Target, the ribonuclease VapC: MKYLLDTNICVYWRKGNDHIEQKILSGGIDNILVSFITASELYYGAYKSERVDENLAMIRNLIDHINVIESDDAISEAFGKLKASLEKAGMIIDDADLFIAACALVHGLTVVTNNTKHFKRIEDLKLDNWI

Starting design, a 68-residue minibinder: MDFEEKLSPKAREVYERFRKKYPEFLESIKGKSIKTKLFNIGIILWGGGYDDEALDLAVEILEIAESQ

Predicted complex (target, then binder):
């Protein structure tokens, strides 16, 4: 099974959360994915840090050696469909989360998040919580 | 392992603690190339928490990996 981690899960992982680490180690690094949105947020975190160059090296290593879902036309269409549908239903979900959901729907991935109530509004989205 | 001899004495001490903490992970990457092993160790070090010693070790490991 392949897991798409949201940004918050990656932040908890970076901070040393034992349960997340156990899930990653038991499932194997090859089964862990992040979206281009999350990669962008992790680079932002490195540039904000006290030890920018060292943290950039670590983030480059992570991004170069795990699976990163890039944007493409299928993901763009899925995002547009989700956003329009949710707006018609009066539901507001921020764009970063909608892109993550779109990536997961297009690629048949399970989204890992500590905000499952938020993502449950999206039909057919597989969810897990490692917090 | 060959790369351990290239670590500074301080980094080697930190790596010994890493080895004790992650024996199953290290076994799981045993058959990979040295470069791939070091990149994977770097990933696990990133997720190990905000610790200057772990960051220092990771930087040395990634430098060794790039020299392979």
């Amino acid at each position: 099974m392949k897991y798409l981690l949201d940004t918050n899960i990656c932040v908890y992982w970076r901070k040393g959360n034992d349960h997340i680490e156990q899930k990653i180690l038991s499932g194997g690094i090859d089964n862990i994915l992040v979206s281009f949105i999350t990669a962008s947020e992790l680079y932002y975190g490195a540039y904000k840090s006290e030890r920018v160059d060292e943290n950039l090296a670590m983030i480059r290593n992570l991004i170069d050696h795990i699976n990163v879902i890039e944007s493409d036309d299928a993901i763009s269409e899925a995002f547009g469909k989700l956003k329009a549908s949710l707006e018609k239903a009066g539901m507001i979900i921020d764009d970063a989360d909608l892109f993550i959901a779109a990536c997961a729907l297009v690629h048949g991935l399970t989204v890992v998040t500590n905000n499952t109530k938020h993502f449950k509004r999206i039909e057919d989205l597989k969810l897990d919580n490692w917090i | 392992m060959d790369f351990e001899e290239k670590l500074s004495p301080k980094a080697r001490e930190v790596y010994e603690r890493f080895r004790k903490k992650y024996p199953e992970f290290l076994e799981s990457i045993k058959g990979k190339s040295i470069k791939t092993k070091l990149f994977n160790i770097g990933i696990i070090l990133w997720g190990g928490g905000y610790d200057d010693e772990a960051l220092d070790l990771a930087v040395e490991i990634l430098e060794i990996a790039e020299s392979q």

The site is mostly helical. Its hydrophobic part includes target Trp13, Leu25, Ile29, Met58 and Leu62, accompanied by acidic Asp18, Glu21, Asp30 and Glu54 and basic Arg14, Lys15 and Arg51. The binder meets it mainly with helix 4, which carries Phe39, Ile43 and Trp46, and helix 5, which carries Leu55, Val59 and Leu62.

All structures and binding outcomes here are computed, not measured. Each candidate is made from and compared with the reference, the best design so far, which is initially the starting design. Mutations are always in the binder, and residues belong to the binder unless marked as the target's.

V59I+L62K gives a large predicted loss. On helix 5, Ile59 keeps the valine's contact with target Glu54 and adds target Met58. Leu62 lies against target Ala57, Met58 and Asn61, but lysine retains only Ala57. Trading hydrophobic packing for an unpaired charge is the likelier cost, though the mutations are not separated.

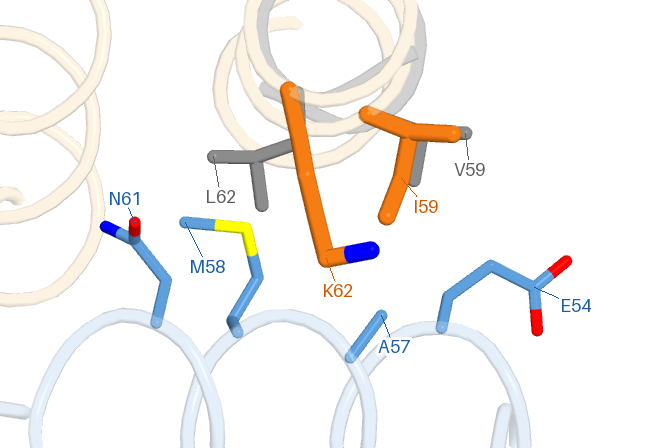
V59I+L62K near target Glu54, Ala57, Met58 and Asn61, with old side chains in gray, new ones in orange and target residues in blue. Throughout, dashed lines are the polar contacts of just the one model drawn; the text follows the consensus of the predictions, so the two can differ.

E5K+Y50G leaves predicted binding about level, and the reference stays. Position 5, on helix 1, has no lasting contact with the target as either residue. The loop residue Tyr50 rests on target Arg14 and Lys15, whereas glycine only grazes Arg14. The ring's packing therefore seems dispensable.

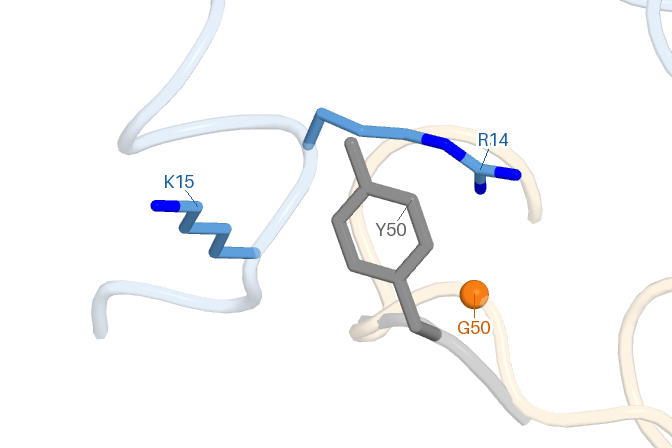
Y50G beside target Arg14 and Lys15.

G48R+G49A is expected to make little difference and is not kept. At the end of helix 4, Arg48 replaces a glycine's glancing contacts with salt bridges to target Asp18 and Glu21, and Gly47 gains a backbone hydrogen bond to target Gly16. Ala49 keeps a backbone hydrogen bond to target Arg14 but loses the one joining the two main chains. Ile43 also slips off target Leu62, and Tyr50 off target Arg14, so benefits and costs may cancel.

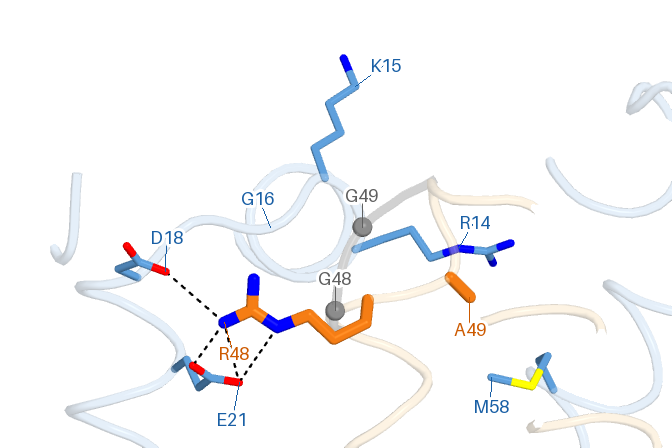
G48R+G49A with target Arg14, Gly16, Asp18 and Glu21.

F39M+N40W+Y50F is expected to hurt badly. On helix 4, Met39 preserves the phenylalanine's contacts with target Asn61 and His65 and adds packing on Asn61. Trp40 lies against target Ile29, which asparagine hardly reaches, while Phe50 keeps target Arg14 but loses Lys15. Asp56 ends up near target Glu54, where like charges could repel, but the contacts do not clearly account for so large a drop.

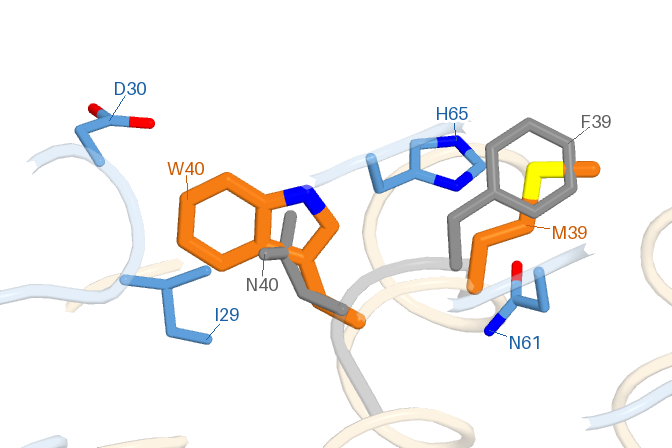
F39M+N40W near target Ile29, Asp30, Asn61 and His65.

With I43Y+L55M the predicted loss is large, and the binder has no reliable placement on the target. In the reference, Ile43 sits among target Trp13, Ile29 and Leu62, and Leu55 lies across target Arg51, Glu54 and Met58. Tyrosine may be too bulky and polar for the isoleucine's hydrophobic niche, although the more flexible methionine could also contribute.

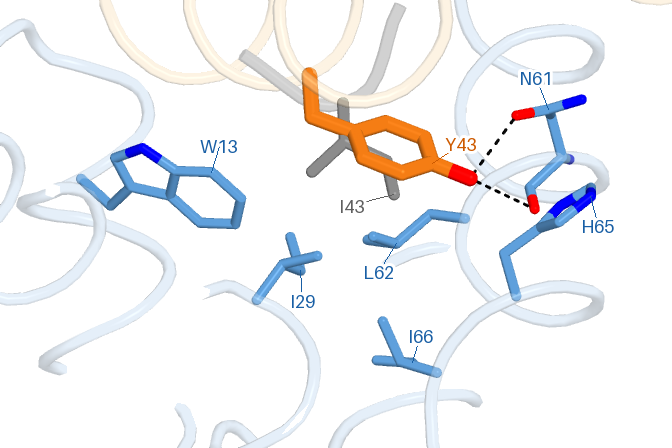
I43Y among target Trp13, Ile29 and Leu62.

L45I+L55V also brings a large predicted loss, with the complex too uncertain to read new contacts from. Leu45, on helix 4, only brushes target Met58, while Leu55 packs against it. Both replacements branch at the beta carbon, which helices accommodate less readily, and valine may fall short of the surface that leucine covers.

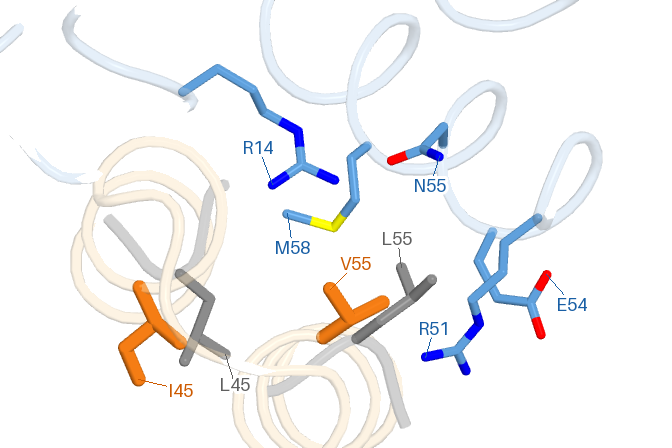
L45I+L55V near target Arg51, Glu54 and Met58.

Y22K+I43F+V59K is expected to hurt severely and yields no dependable binding geometry. The loop residue Tyr22 normally hydrogen-bonds to target Glu21 and packs on it and target Leu25. Lysines at 22 and 59 could in principle pair with target Glu21 and Glu54, but they replace side chains that pack there. Phe43 again puts a ring in the isoleucine's niche, making crowding a plausible but unisolated cause.

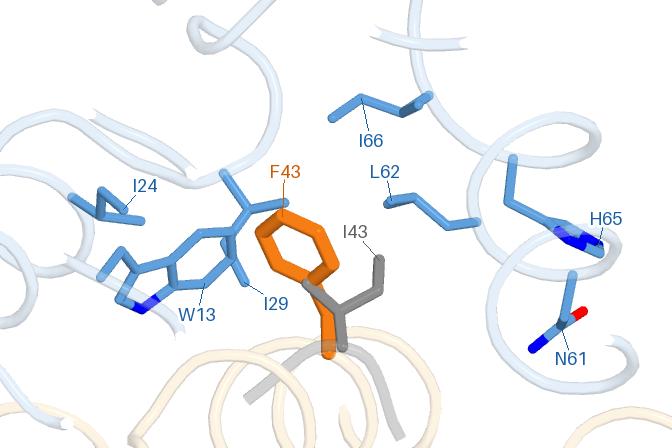
I43F surrounded by target Trp13, Ile29, Leu62 and His65.

A large predicted loss follows from G49Q+L55D, whose position on the target is unresolved. Gly49 hydrogen-bonds to target Arg14 through its backbone, and a long side chain may disturb that close approach. Asp55 removes leucine's nonpolar cover from target Met58 and would put a negative charge near target Glu54.

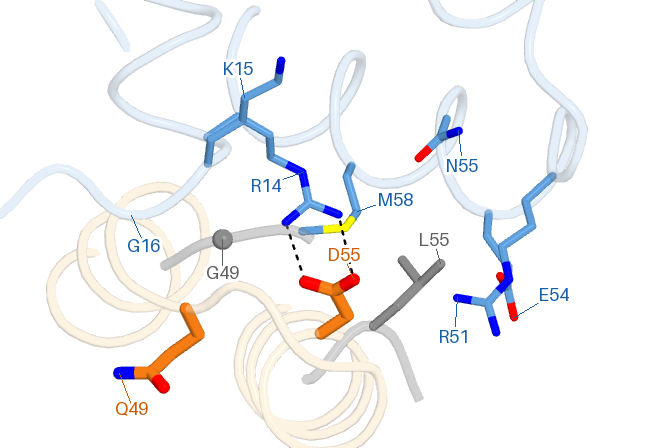
G49Q+L55D with target Arg14, Arg51, Glu54 and Met58.

Y22R+G42S+W46G is expected to hurt greatly. In the reference, Trp46 fills a pocket lined by target Cys10, Trp13, Arg14, Leu42, Met58, Ile59 and Leu62. Glycine leaves it nearly empty, and Phe39's hydrogen bond to target Asn61 and Ile43's packing on target Ile29 also go.

New polar contacts do appear. Arg22 and Lys21 form salt bridges with target Glu21 and Asp18 respectively, Ser42 hydrogen-bonds to target Asn61, and Gly47 and Tyr50 make backbone bonds to target Arg14. They apparently cannot replace a buried indole ring.

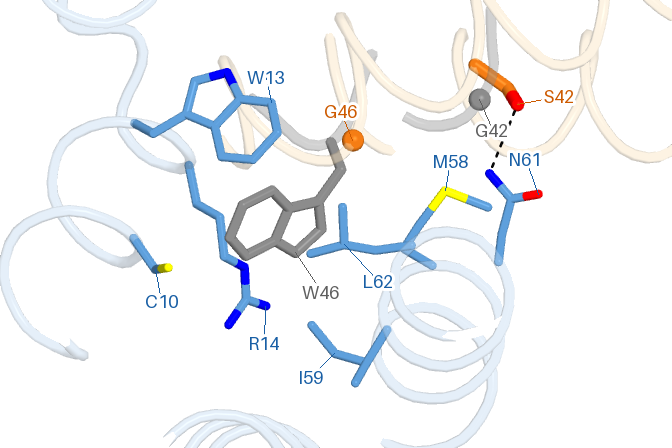
G42S+W46G with target Trp13, Arg14, Met58, Asn61 and Leu62.

For K21R+I43T, the result is a large predicted loss. On helix 2, Arg21 forms salt bridges with target Asp18 and Glu21, where lysine only skims Glu21. Thr43 keeps target Trp13 and hydrogen-bonds to target Asn61, but gives up target Ile29 and Leu62. Binder Leu62 also leaves target Ala57. The smaller, more polar threonine is the likelier culprit, since it underfills a hydrophobic site.

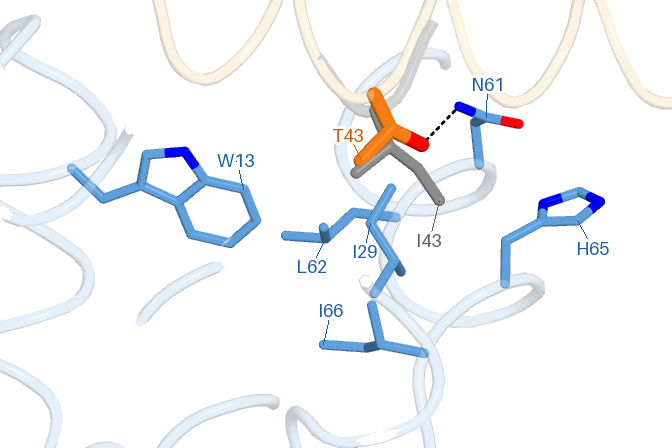
I43T near target Trp13, Ile29, Asn61 and Leu62.

Y22F+N40S+G48L is expected to hurt substantially, and no convincing complex emerges. Phe22 lacks the hydroxyl that can hydrogen-bond to target Glu21. Leu48 would bring a nonpolar side chain toward that same acid, and Ser40 is shorter than an asparagine already at the limit of contact with target Ile29. Their shares cannot be told apart.

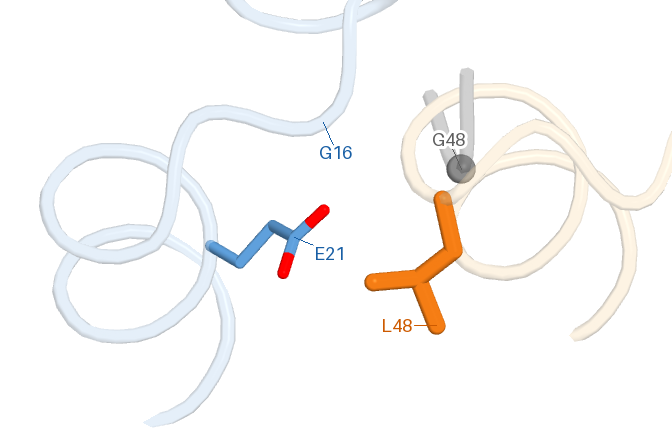
G48L beside target Gly16 and Glu21.

Y22H+L55W produces a large predicted loss and leaves the binding mode uncertain. Histidine is shorter than tyrosine and may not span target Glu21 and Leu25. Tryptophan's fused rings may fit poorly where leucine lies against target Arg51, Glu54 and Met58, but either mutation could be responsible.

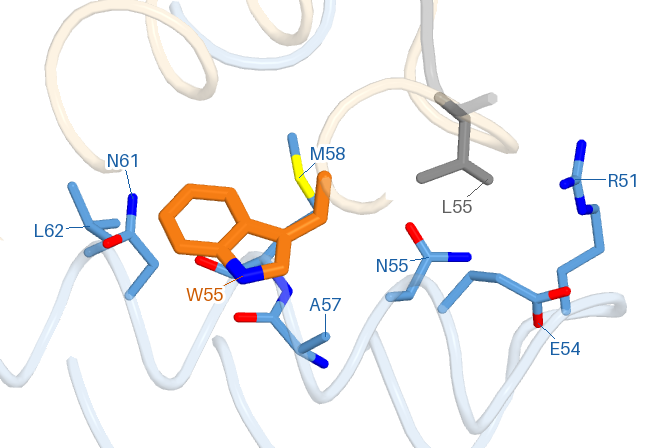
L55W overlaid on the reference's pose, near target Arg51, Glu54, Asn55 and Met58.

W46V+D52E+L55N is another large predicted loss without a trustworthy pose. Valine could fill little of the tryptophan's pocket, and asparagine is a polar substitute for leucine against target Met58. Glu52 preserves the charge with which Asp52 pairs with target Arg51, so the lost hydrophobic bulk looks more important.

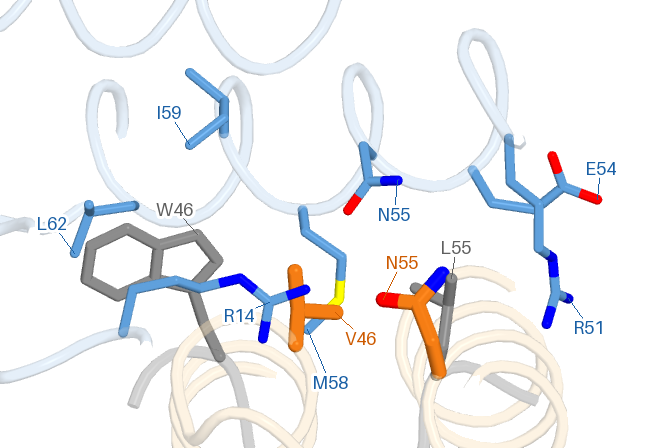
W46V+L55N overlaid on the reference's pose, with target Arg14, Arg51, Met58 and Leu62.

K21R+N40Y+G48R gives a predicted gain and becomes the reference. Arg21 and Arg48 both form salt bridges with target Asp18 and Glu21, which the original residues scarcely engage. Tyr40 packs its ring on target Ile29 and hydrogen-bonds to target Asp30, and Gly47 gains a backbone bond to target Gly16.

Each new side chain complements its surroundings, and Ile43 and Trp46 stay in place. Both arginines appear separately in earlier candidates that do not improve, so the credit belongs to the combination.

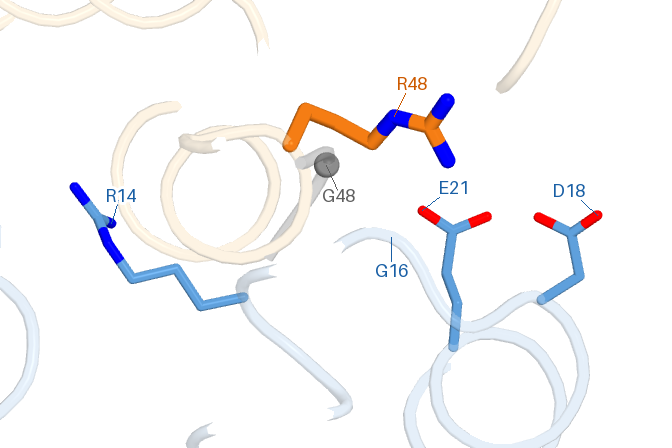
G48R with target Arg14, Gly16, Asp18 and Glu21.

F39Y+L55F is expected to hurt heavily against this new reference, and the binder cannot be placed with confidence. Phe39 packs on target Asn61 and His65, and its backbone hydrogen-bonds to Asn61. Tyrosine adds a hydroxyl that may lack room or a partner there. Phe55 enlarges the side chain facing target Met58, and this candidate alone cannot say which change matters.

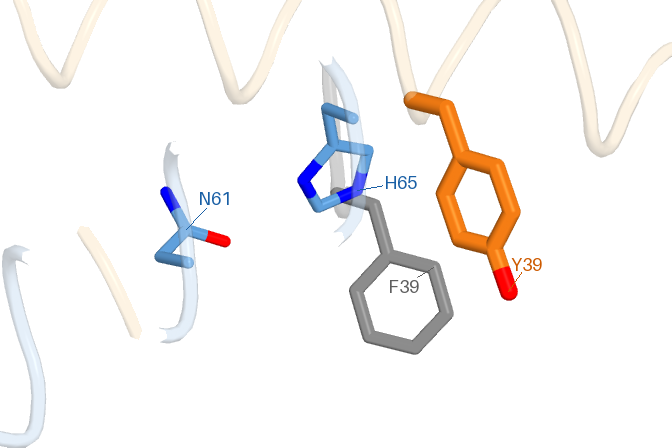
F39Y next to target Asn61 and His65.

G49A+L55F is expected to help, and it takes over as the reference. Ala49 makes a backbone hydrogen bond to target Arg14, which Gly49 only brushes in the preceding reference. Phe55 retains leucine's packing on target Arg51, Glu54 and Met58 and extends it to target Asn55. The gain comes despite losing the salt bridges from Arg21 to target Glu21 and from Asp52 to target Arg51, along with Phe25's contact with target Ile29.

Since Phe55 is accommodated here, the previous loss probably stems from Tyr39, unless Phe55 depends on Ala49.

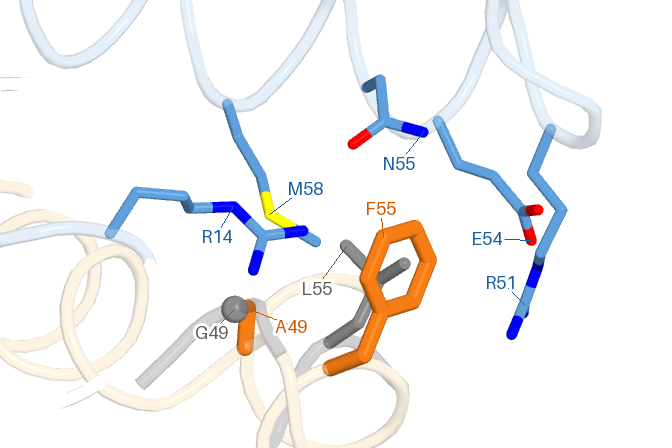
G49A+L55F with target Arg14, Arg51, Glu54, Asn55 and Met58.

A49E+F55E leads to a large predicted loss, with no settled arrangement of the two proteins. Target Arg14 and Arg51 might seem good partners for glutamates. However, Glu55 replaces a well-packed ring and would sit near target Glu54, while Glu49 crowds a position that binds through its backbone. The result echoes the earlier G49Q+L55D candidate.

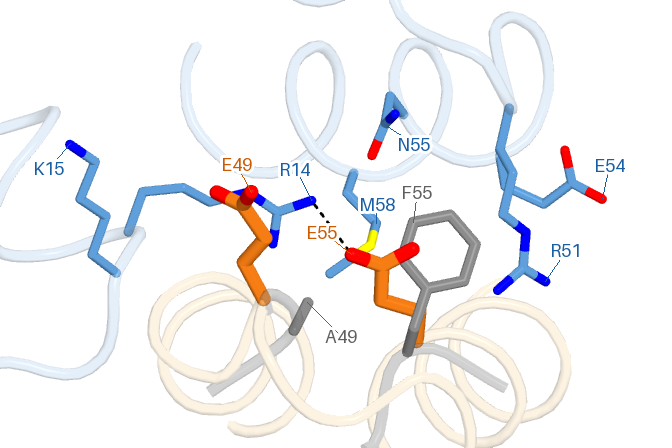
A49E+F55E near target Arg14, Arg51, Glu54 and Met58.

F39H+I44V+A49D is expected to hurt considerably. His39 keeps the phenylalanine's contacts and adds a hydrogen bond to target Asn61. Asp49 packs on target Arg14 and forms both a salt bridge and a main-chain bond with it. On helix 4, however, Val44 nearly loses isoleucine's contact with target Leu25. Reduced hydrophobic packing and the cost of stripping water from polar groups may outweigh the new bonds, though the contacts alone do not explain the size of the loss.

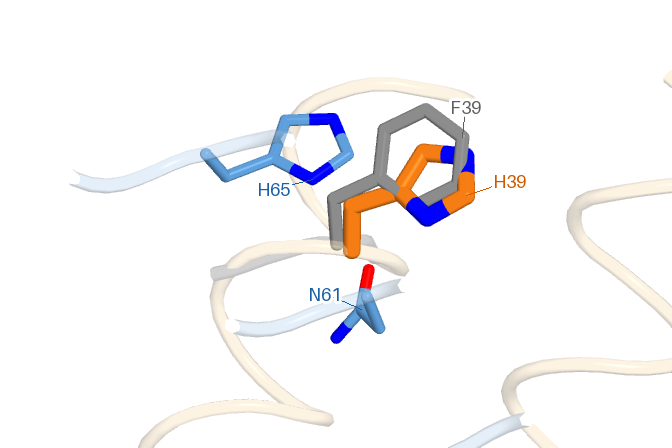
F39H beside target Asn61 and His65.

The best design overall carries K21R+N40Y+G48R+G49A+L55F. It is a predicted gain over the start, with a confidently modelled interface.

Its sequence: MDFEEKLSPKAREVYERFRKRYPEFLESIKGKSIKTKLFYIGIILWGRAYDDEAFDLAVEILEIAESQ

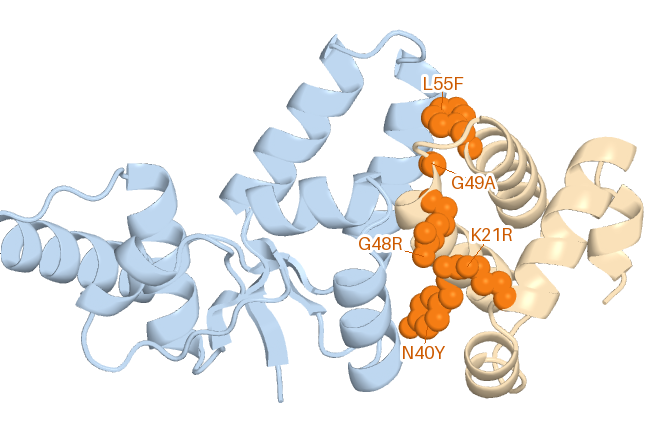
The whole final complex, with the target in pale blue, the binder in pale orange and side chains that differ from the start as orange spheres.

The predictions favor a hydrophobic centre on helix 4, with Trp46 in the pocket around target Trp13, Met58 and Leu62, and Ile43 between target Trp13, Ile29 and Leu62. Phe39 against target Asn61 and His65, Ile44 against target Leu25, and Tyr22 across target Glu21 and Leu25 support it. On helix 5 they favor phenylalanine or leucine at 55 and leucine at 62, both covering target Met58.

Around that centre, the favored combination has arginines at 21 and 48 facing the target's Asp18 and Glu21, tyrosine at 40 reaching target Ile29 and Asp30, and a small residue at 49 whose backbone meets target Arg14. The side chain of Tyr50 appears optional.

Every candidate combines mutations, so these preferences are inferences. The predictions argue against shrinking Trp46, putting a ring or threonine at 43, placing polar or charged residues at 55 or 62, and going beyond alanine at 49. Added salt bridges and hydrogen bonds accompany a predicted gain only when the hydrophobic centre is preserved.